# Fitting a minibinder to a greasy patch with polar edges

A patch of protein surface that mixes oily and polar side chains asks two things of a binder: cover the hydrocarbon closely, and leave no polar group cut off from water without a partner. Our site, on a putative bacterial transcriptional regulator, is such a patch. A phenylalanine, a methionine, leucines and valines lie alongside a glutamine, a serine and a few charged residues.

The target sequence: MKSFGDRLREARKAAGLTQEQLGFSLGVTKSSISAWENDRETPSFRLLPMLRVVLKRSLDDLVCGHVPSARLQEASPDYALQARDPHEQALLTRYRNMPARRREAVLELLKPDKG

The starting binder, 63 residues long: PDELFRRLRRATGDAREARRMARRYLEWRRRGKRNGARIILLVAAVRADSPDDKAFFRRLARQ

Here is the predicted structure of the unmutated complex.
Amino acid sequence: MKSFGDRLREARKAAGLTQEQLGFSLGVTKSSISAWENDRETPSFRLLPMLRVVLKRSLDDLVCGHVPSARLQEASPDYALQARDPHEQALLTRYRNMPARRREAVLELLKPDKG
Amino acid sequence: PDELFRRLRRATGDAREARRMARRYLEWRRRGKRNGARIILLVAAVRADSPDDKAFFRRLARQ
């Protein structure tokens, strides 16, 4: 079963690029490319669109392959909008327990200042 | 000769990065490393905001 790193290495070689050339094109070091290809790290999400362009591969091929997304589920927990500490958890709980009118007032209070 | 650099500078927002990209493109082009040289330009085309700059990089990459 091919890993992300294996697929990345195959795509790089198919594009005729060395690790140094790929790294230069993406603005990262050769060592970063090596770490990705050996499954020690993953590329930042900012680089994924560029990887698609450089390697002429869809992100479905590179990231998911033809295997269920089990590796992605393990490696890609959703941190974006989750409450991360007890204070954030308490805030979310209290907000959810407010009447709708009060929830709107809290959101208005939390708006960034003009300007 | 300076046109490539100016367009790369607009695309990257960084004169040092643009200079490195232009130098590496010419070096790889000269050495026959066409895949590496082409990819520098395609990345620049993705990063550029201006349609004119995008077209320039894509046209040059086809050479």
């Amino acid at each position: 079963m091919k890993s992300f790193g294996d697929r990345l290495r195959e795509a790089r070689k198919a594009a005729g690029l060395t690790q140094e050339q790929l790294g230069f094109s993406l603005g990262v070091t050769k060592s970063s490319i090596s770490a990705w290809e050996n499954d020690r790290e993953t590329p930042s999400f900012r680089l994924l669109p560029m990887l698609r362009v450089v390697l002429k591969r869809s992100l479905d091929d590179l990231v998911c392959g033809h295997v269920p997304s089990a590796r992605l589920q393990e490696a890609s927990p959703d941190y974006a909008l989750q409450a991360r500490d007890p204070h954030e958890q308490a805030l979310l709980t209290r907000y959810r327990n407010m009447p709708a009118r009060r929830r709107e007032a809290v959101l208005e209070l939390l708006k960034p200042d003009k300007g | 000769p300076d046109e490539l650099f100016r367009r790369l500078r607009r695309a990257t927002g960084d004169a040092r990065e643009a200079r490195r990209m232009a130098r590496r493109y010419l070096e790889w082009r000269r050495r026959g490393k066409r895949n590496g040289a082409r990819i520098i330009l395609l990345v620049a085309a993705v990063r550029a905001d201006s349609p004119d700059d995008k077209a320039f990089f894509r046209r040059l990459a086809r050479q």

The structures and outcomes here are model predictions, so experiments might show something different.

In the starting model, the binder's second helix lies against the target's Phe24 and Gln21, while its third runs across the target's Leu17, Phe24, Ser25, Met50, Val53 and Val54. Each design alters the binder and is compared with the running best, initially this starting sequence.

## 1. Position 55

Q: Up, down or flat: binding after A55R?

A: Flat, the model predicts. Binder position 55 is in the fourth helix, and neither alanine nor the longer, charged arginine makes a lasting contact with the target. The change is set aside.

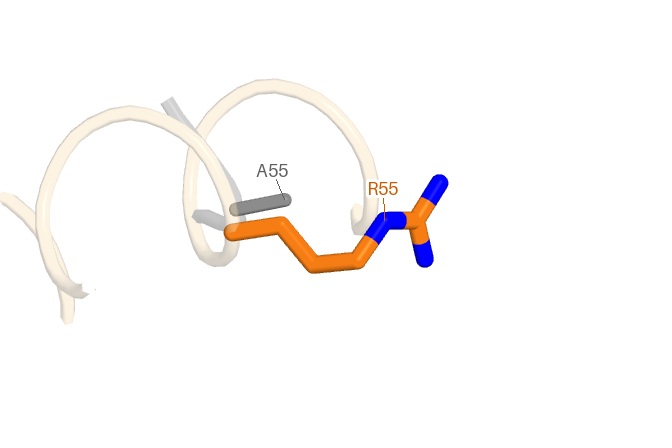
A55R, with no target residue near enough to draw; close-ups show old side chains in gray, new ones in orange and target residues in blue. In every panel, a dashed line is a polar contact in that particular model; the discussion ignores those that don't recur across predictions.

## 2. Position 62

Q: Does R62A hurt binding?

A: No, predicted binding is essentially unchanged. Arg62, near the end of the binder's fourth helix, has no stable contact to lose. The model cannot place the variant reliably, however, and we keep the arginine.

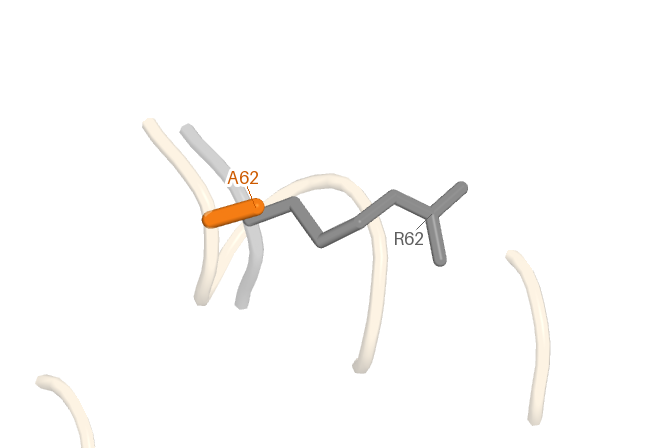
R62A, with no target residue close enough to show.

## 3. Position 21

Q: Will the target be bound less tightly after M21A?

A: No, about equally tightly in the prediction. Met21, in the binder's second helix, rests against the target's Phe24, whereas alanine only grazes the ring. The methionine seems to add little, perhaps because other binder residues also cover that ring. The running best stands.

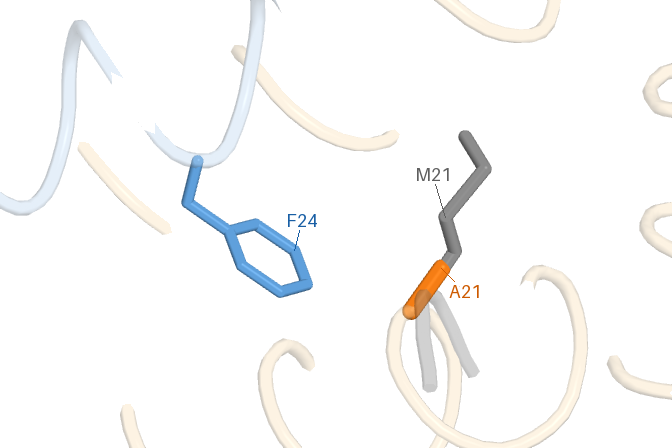
M21A beside the target's Phe24.

## 4. Position 38

Q: Does R38E push affinity up or down?

A: Down, by prediction. Arg38, in the binder's third helix, sits near the target's Lys56, so reversing its charge looks like a way to turn repulsion into attraction. Yet the variant has no dependable docking arrangement, and the contacts don't explain the loss. Arg38 stays.

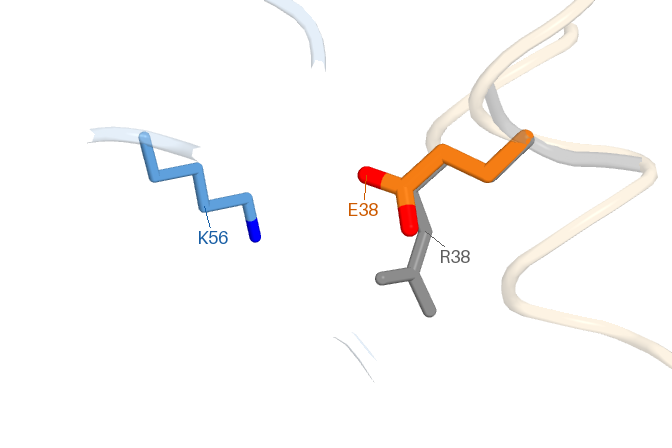
R38E overlaid on the earlier pose, near the target's Lys56.

## 5. Positions 33 and 36

Q: Do K33N and G36A make the binder stick better?

A: No, predicted binding gets worse. Lys33, in a binder loop, brushes the target's Gln21, and Gly36, in the third helix, lies just within reach of the target's Leu17 and Gln21. Asparagine may be too short, or alanine's methyl may crowd the approach. With the new placement uncertain, we cannot tell, and neither change is kept.

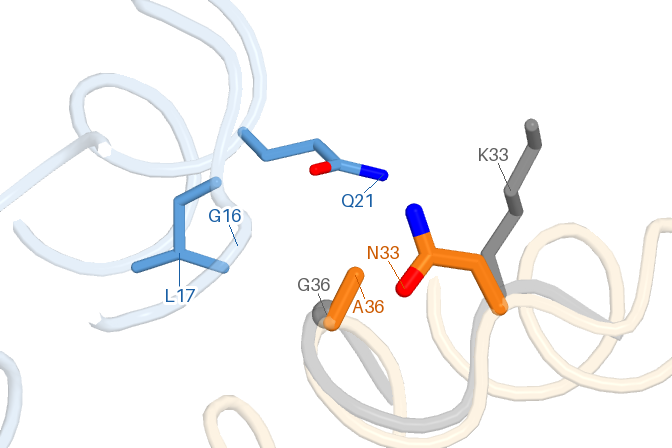
K33N and G36A overlaid on the earlier pose, with the target's Gly16, Leu17 and Gln21.

## 6. Positions 21 and 38

Q: Binding after M21L and R38S: up, down or flat?

A: Down, the model says. Leucine keeps a hydrophobic side chain where the binder meets the target's Phe24, and serine removes the positive charge near the target's Lys56. Both sound harmless, but the complex becomes poorly defined. Either change could be responsible, and both are dropped.

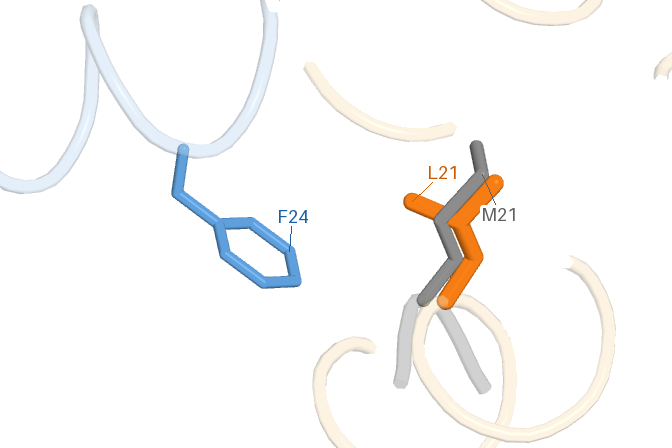
M21L next to the target's Phe24.

## 7. Positions 21 and 38 again

Q: Do M21V and R38E hurt binding?

A: Yes, they hurt predicted binding. Valine offers a shorter, branched side chain toward the target's Phe24, and glutamate again reverses the charge near the target's Lys56. No clear pose emerges. R38E is unfavorable alone, so this says little about valine beyond its failure to rescue the design. Neither is carried forward.

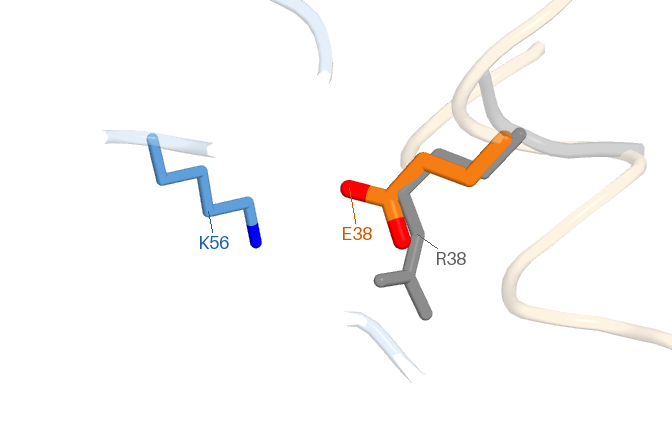
R38E overlaid on the earlier pose, with the target's Lys56.

## 8. Position 35

Q: Will the target be held less tightly after N35R?

A: Yes, less tightly, according to the model. Asn35, early in the binder's third helix, skims the target's Ala15, Gly16 and Leu17, where a helix turns into a loop. A long, charged arginine may be hard to accommodate against this turn, though the variant's placement is too doubtful to confirm that. Asn35 remains.

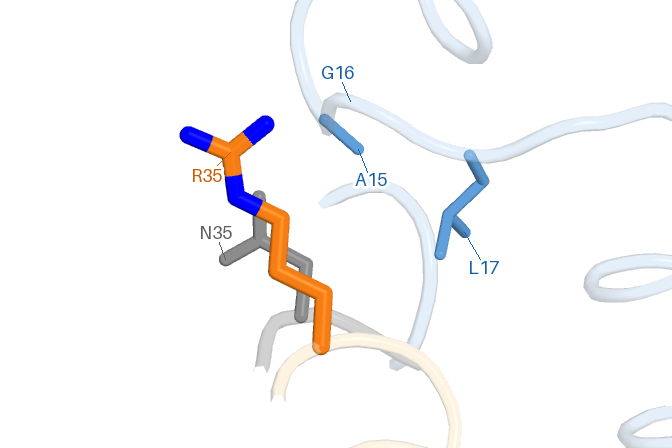
N35R by the target's Ala15, Gly16 and Leu17.

## 9. Positions 36 and 39

Q: Which way do G36M and I39L push affinity?

A: Down, in the prediction. The binder's Ile39 nestles against the target's Leu17 and Val54, one helical turn from Gly36. Leucine reshapes that contact, while methionine adds a long side chain where there was none. Crowding is plausible, but the pose is unresolved and the two effects cannot be separated. We discard both.

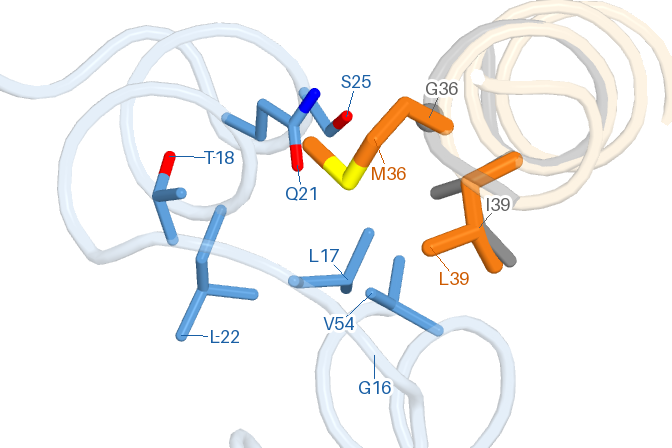
G36M and I39L overlaid on the earlier pose, with target residues including Leu17, Gln21, Ser25 and Val54.

## 10. Positions 36 and 43

Q: Do G36T and V43T improve the binder's grip?

A: No, the computed grip weakens. Val43, in the binder's third helix, touches the target's Ser25 and Met50. Threonine has a similar shape but swaps a methyl for a hydroxyl, which can be costly to bury. At position 36 it adds bulk near the target's Leu17 and Gln21. Either might explain the loss, the docking is uncertain, and neither is kept.

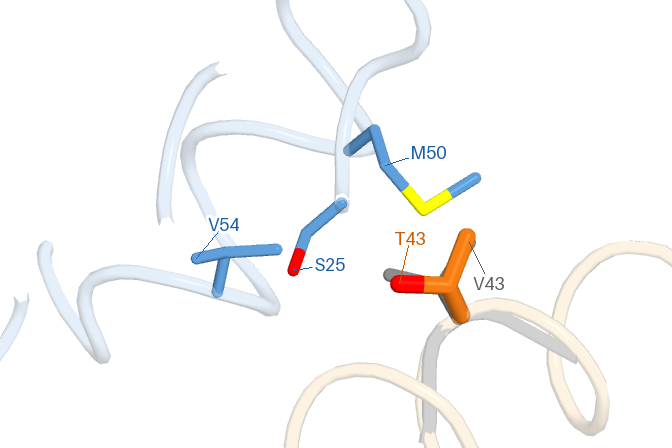
V43T overlaid on the earlier pose, among the target's Ser25, Met50 and Val54.

## 11. Positions 35 and 40

Q: Up, down or flat after N35Y and I40T?

A: Predicted binding goes down. Tyrosine brings a large ring to the target's turn around Gly16, and threonine replaces the binder's Ile40, a hydrophobic partner of the target's Phe24. Crowding at one spot or poorer cover at the other could account for it, but the model settles on no trustworthy arrangement. The running best is unchanged.

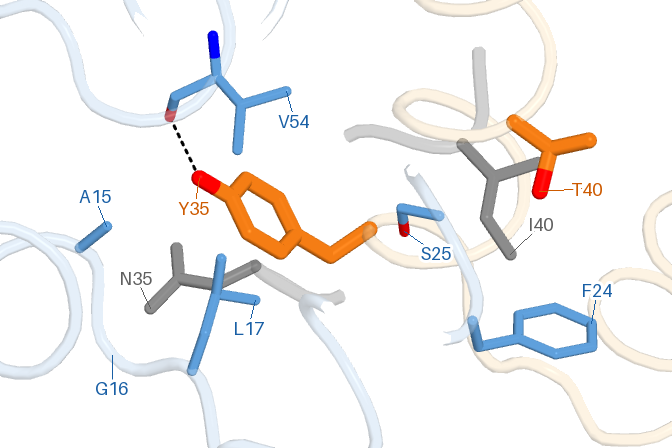
N35Y and I40T, with the target's Ala15, Gly16, Leu17, Phe24, Ser25 and Val54.

## 12. Position 43

Q: Does V43A harm binding?

A: No, the prediction is about level. Alanine leaves less hydrocarbon to meet the target's Ser25 and Met50, so valine's full bulk may be dispensable. That reading is tentative because the variant's position on the target is unclear. We retain Val43.

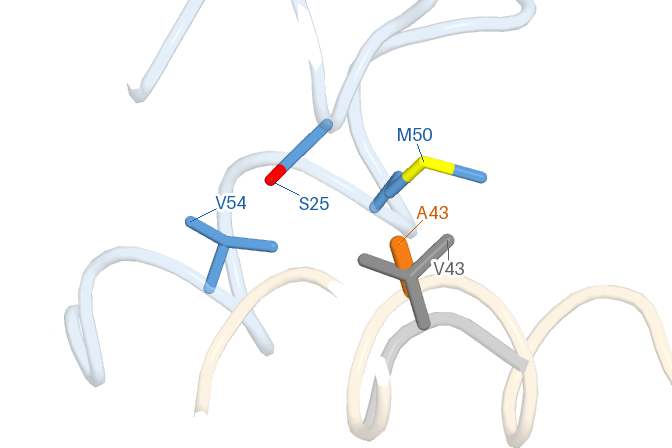
V43A near the target's Ser25, Met50 and Val54.

## 13. Positions 20 and 47

Q: Will the target be bound less tightly after R20H and R47Y?

A: Yes, less tightly in the model. The binder's Arg20, in the second helix, leans on the target's Phe24, and Arg47, in the third, on the target's Met50. Arginine's flexible stem can cover greasy surface while its charge stays in water, something stiffer rings may not reproduce. The new pose is unreliable, neither change can be singled out, and both arginines stay.

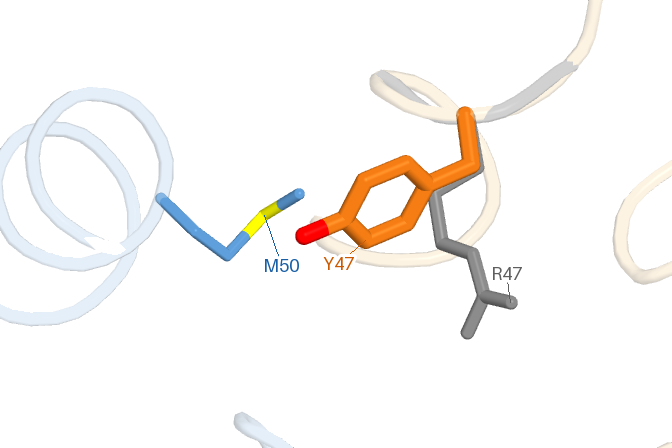
R47Y overlaid on the earlier pose, beside the target's Met50.

## 14. Position 33

Q: Does K33E move affinity up or down?

A: Up, the model predicts. In the binder's loop, lysine only brushes the target's Gln21, but glutamate forms a hydrogen bond with it. A carboxylate is a good acceptor for a glutamine's amide, so this bond likely helps secure the edge of the interface. The K33E design becomes the running best.

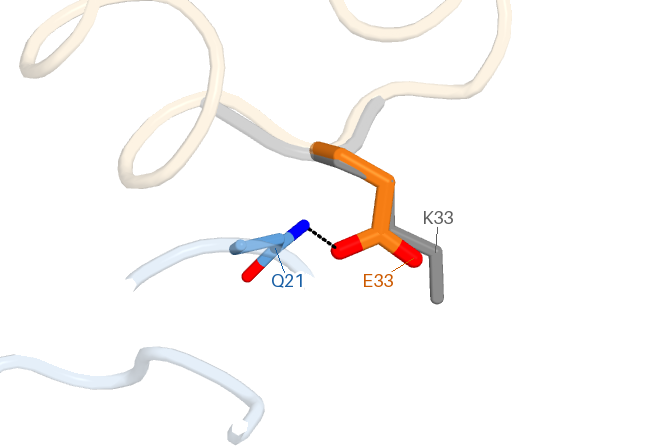
K33E and the target's Gln21, with the old binder overlaid on the new pose.

## 15. Positions 20 and 33

Q: Do R20L and E33Y make the binder stick better?

A: No, predicted binding is much worse. Tyrosine replaces the carboxylate that bonds to the target's Gln21, and leucine replaces the arginine beside the target's Phe24. Losing the hydrogen bond is a reasonable suspect, but R20L may contribute, and the model cannot locate the binder with confidence. Both changes are rejected.

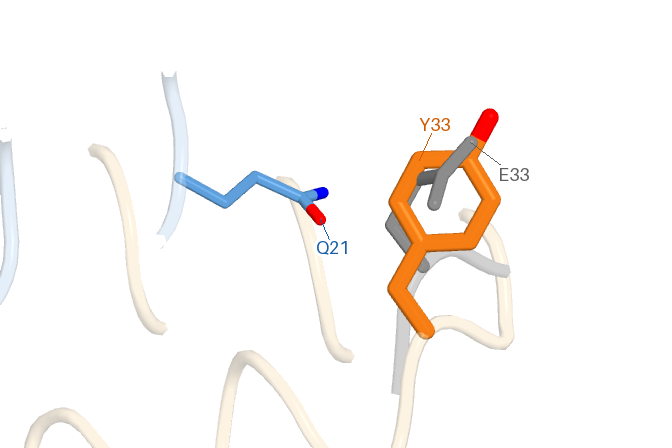
E33Y facing the target's Gln21.

## 16. Position 9

Q: Up, down or flat: binding after R9E?

A: Flat, by prediction. Position 9 lies in the binder's first helix, and neither side chain keeps contact with the target. Reversing a charge away from the interface seems to matter little here, and the K33E design remains the running best.

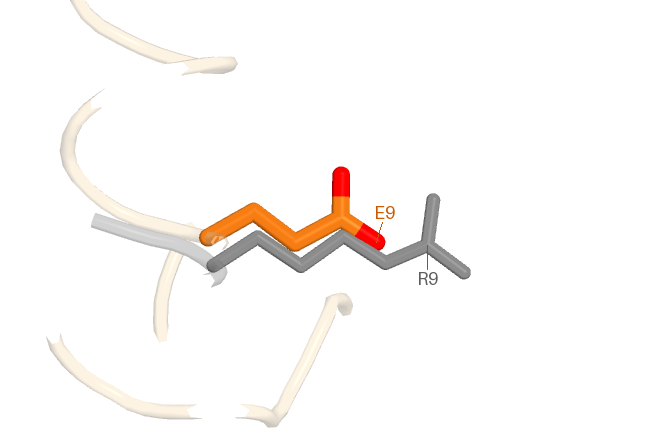
R9E, with no target residue near enough to appear.

## 17. Positions 33 and 35

Q: Do E33N and N35L hurt binding?

A: Yes, and the predicted loss is large. In the running best, Glu33 bonds to the target's Gln21 and Asn35 sits snugly against the target's Gly16. Asparagine at 33 is shorter and uncharged, while leucine at 35 cannot hydrogen-bond through its side chain. Disturbing both contacts may unseat this edge, though the pose is too uncertain to apportion blame. Neither change survives.

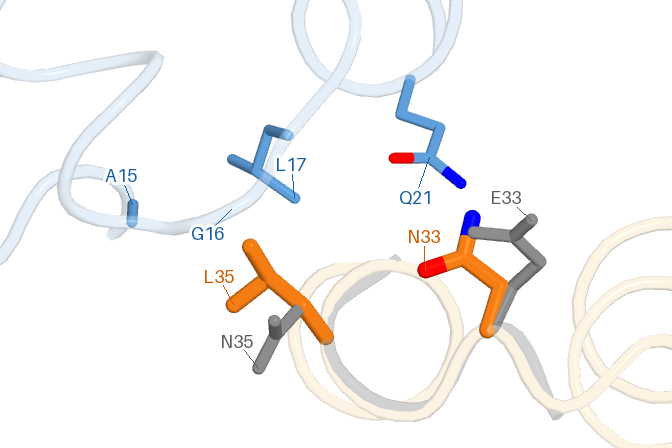
E33N and N35L overlaid on the earlier pose, with the target's Ala15, Gly16, Leu17 and Gln21.

## 18. Positions 39 and 55

Q: Will the target be bound less tightly after I39A and A55R?

A: No, far more tightly, the model predicts. Alanine at 39 still meets the target's Leu17 and Val54, and the binder's Leu42 now gains contacts with the target's Val53 and Val54. The smaller side chain may let the third helix settle closer. Arg55 makes no lasting contact, and A55R was neutral in design 1, which points toward I39A, although that change is never tested alone. Both are carried forward.

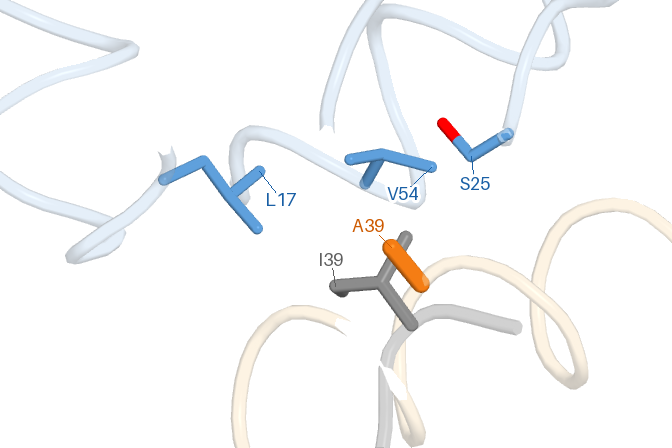
I39A among the target's Leu17, Ser25 and Val54.

## What this target wants

The best design overall carries K33E, I39A and A55R. Its modelled interface is well defined, and its predicted binding is far better than the starting binder's.

The final sequence: PDELFRRLRRATGDAREARRMARRYLEWRRRGERNGARAILLVAAVRADSPDDKRFFRRLARQ

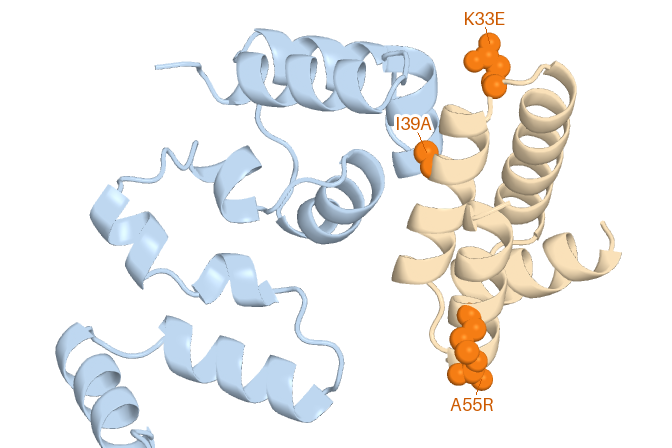
The final complex, with the target in pale blue, the binder in pale orange and side chains that differ from the start as orange spheres.

The predictions favor a closely fitted, largely hydrophobic third helix. A small alanine at binder position 39 faces the target's Leu17 and Val54, while the binder's Leu42, Val43, Val46 and the stem of Arg47 cover the target's Met50, Val53 and Val54. The target's Phe24 is met by the binder's Arg24, Trp28 and Ile40, a mix of long, aromatic and aliphatic side chains. Several of these residues are never varied, so their roles rest on the modelled contacts alone.

At the polar edge, the predictions favor glutamate at binder position 33 to bond with the target's Gln21, along with asparagine at 35 and glycine at 36. Every design that replaces Asn35 or Gly36 fares worse, though usually with a second change present. They also favor keeping Arg38, despite its proximity to the target's Lys56.

The predictions argue against adding bulk near the target's Gly16 and Leu17 and, more tentatively, against putting polar groups at binder positions 40 and 43. Changes at the distant positions 9, 55 and 62 offer little on their own. For this target, the models reward a close hydrophobic fit with a well-placed hydrogen bond at its rim.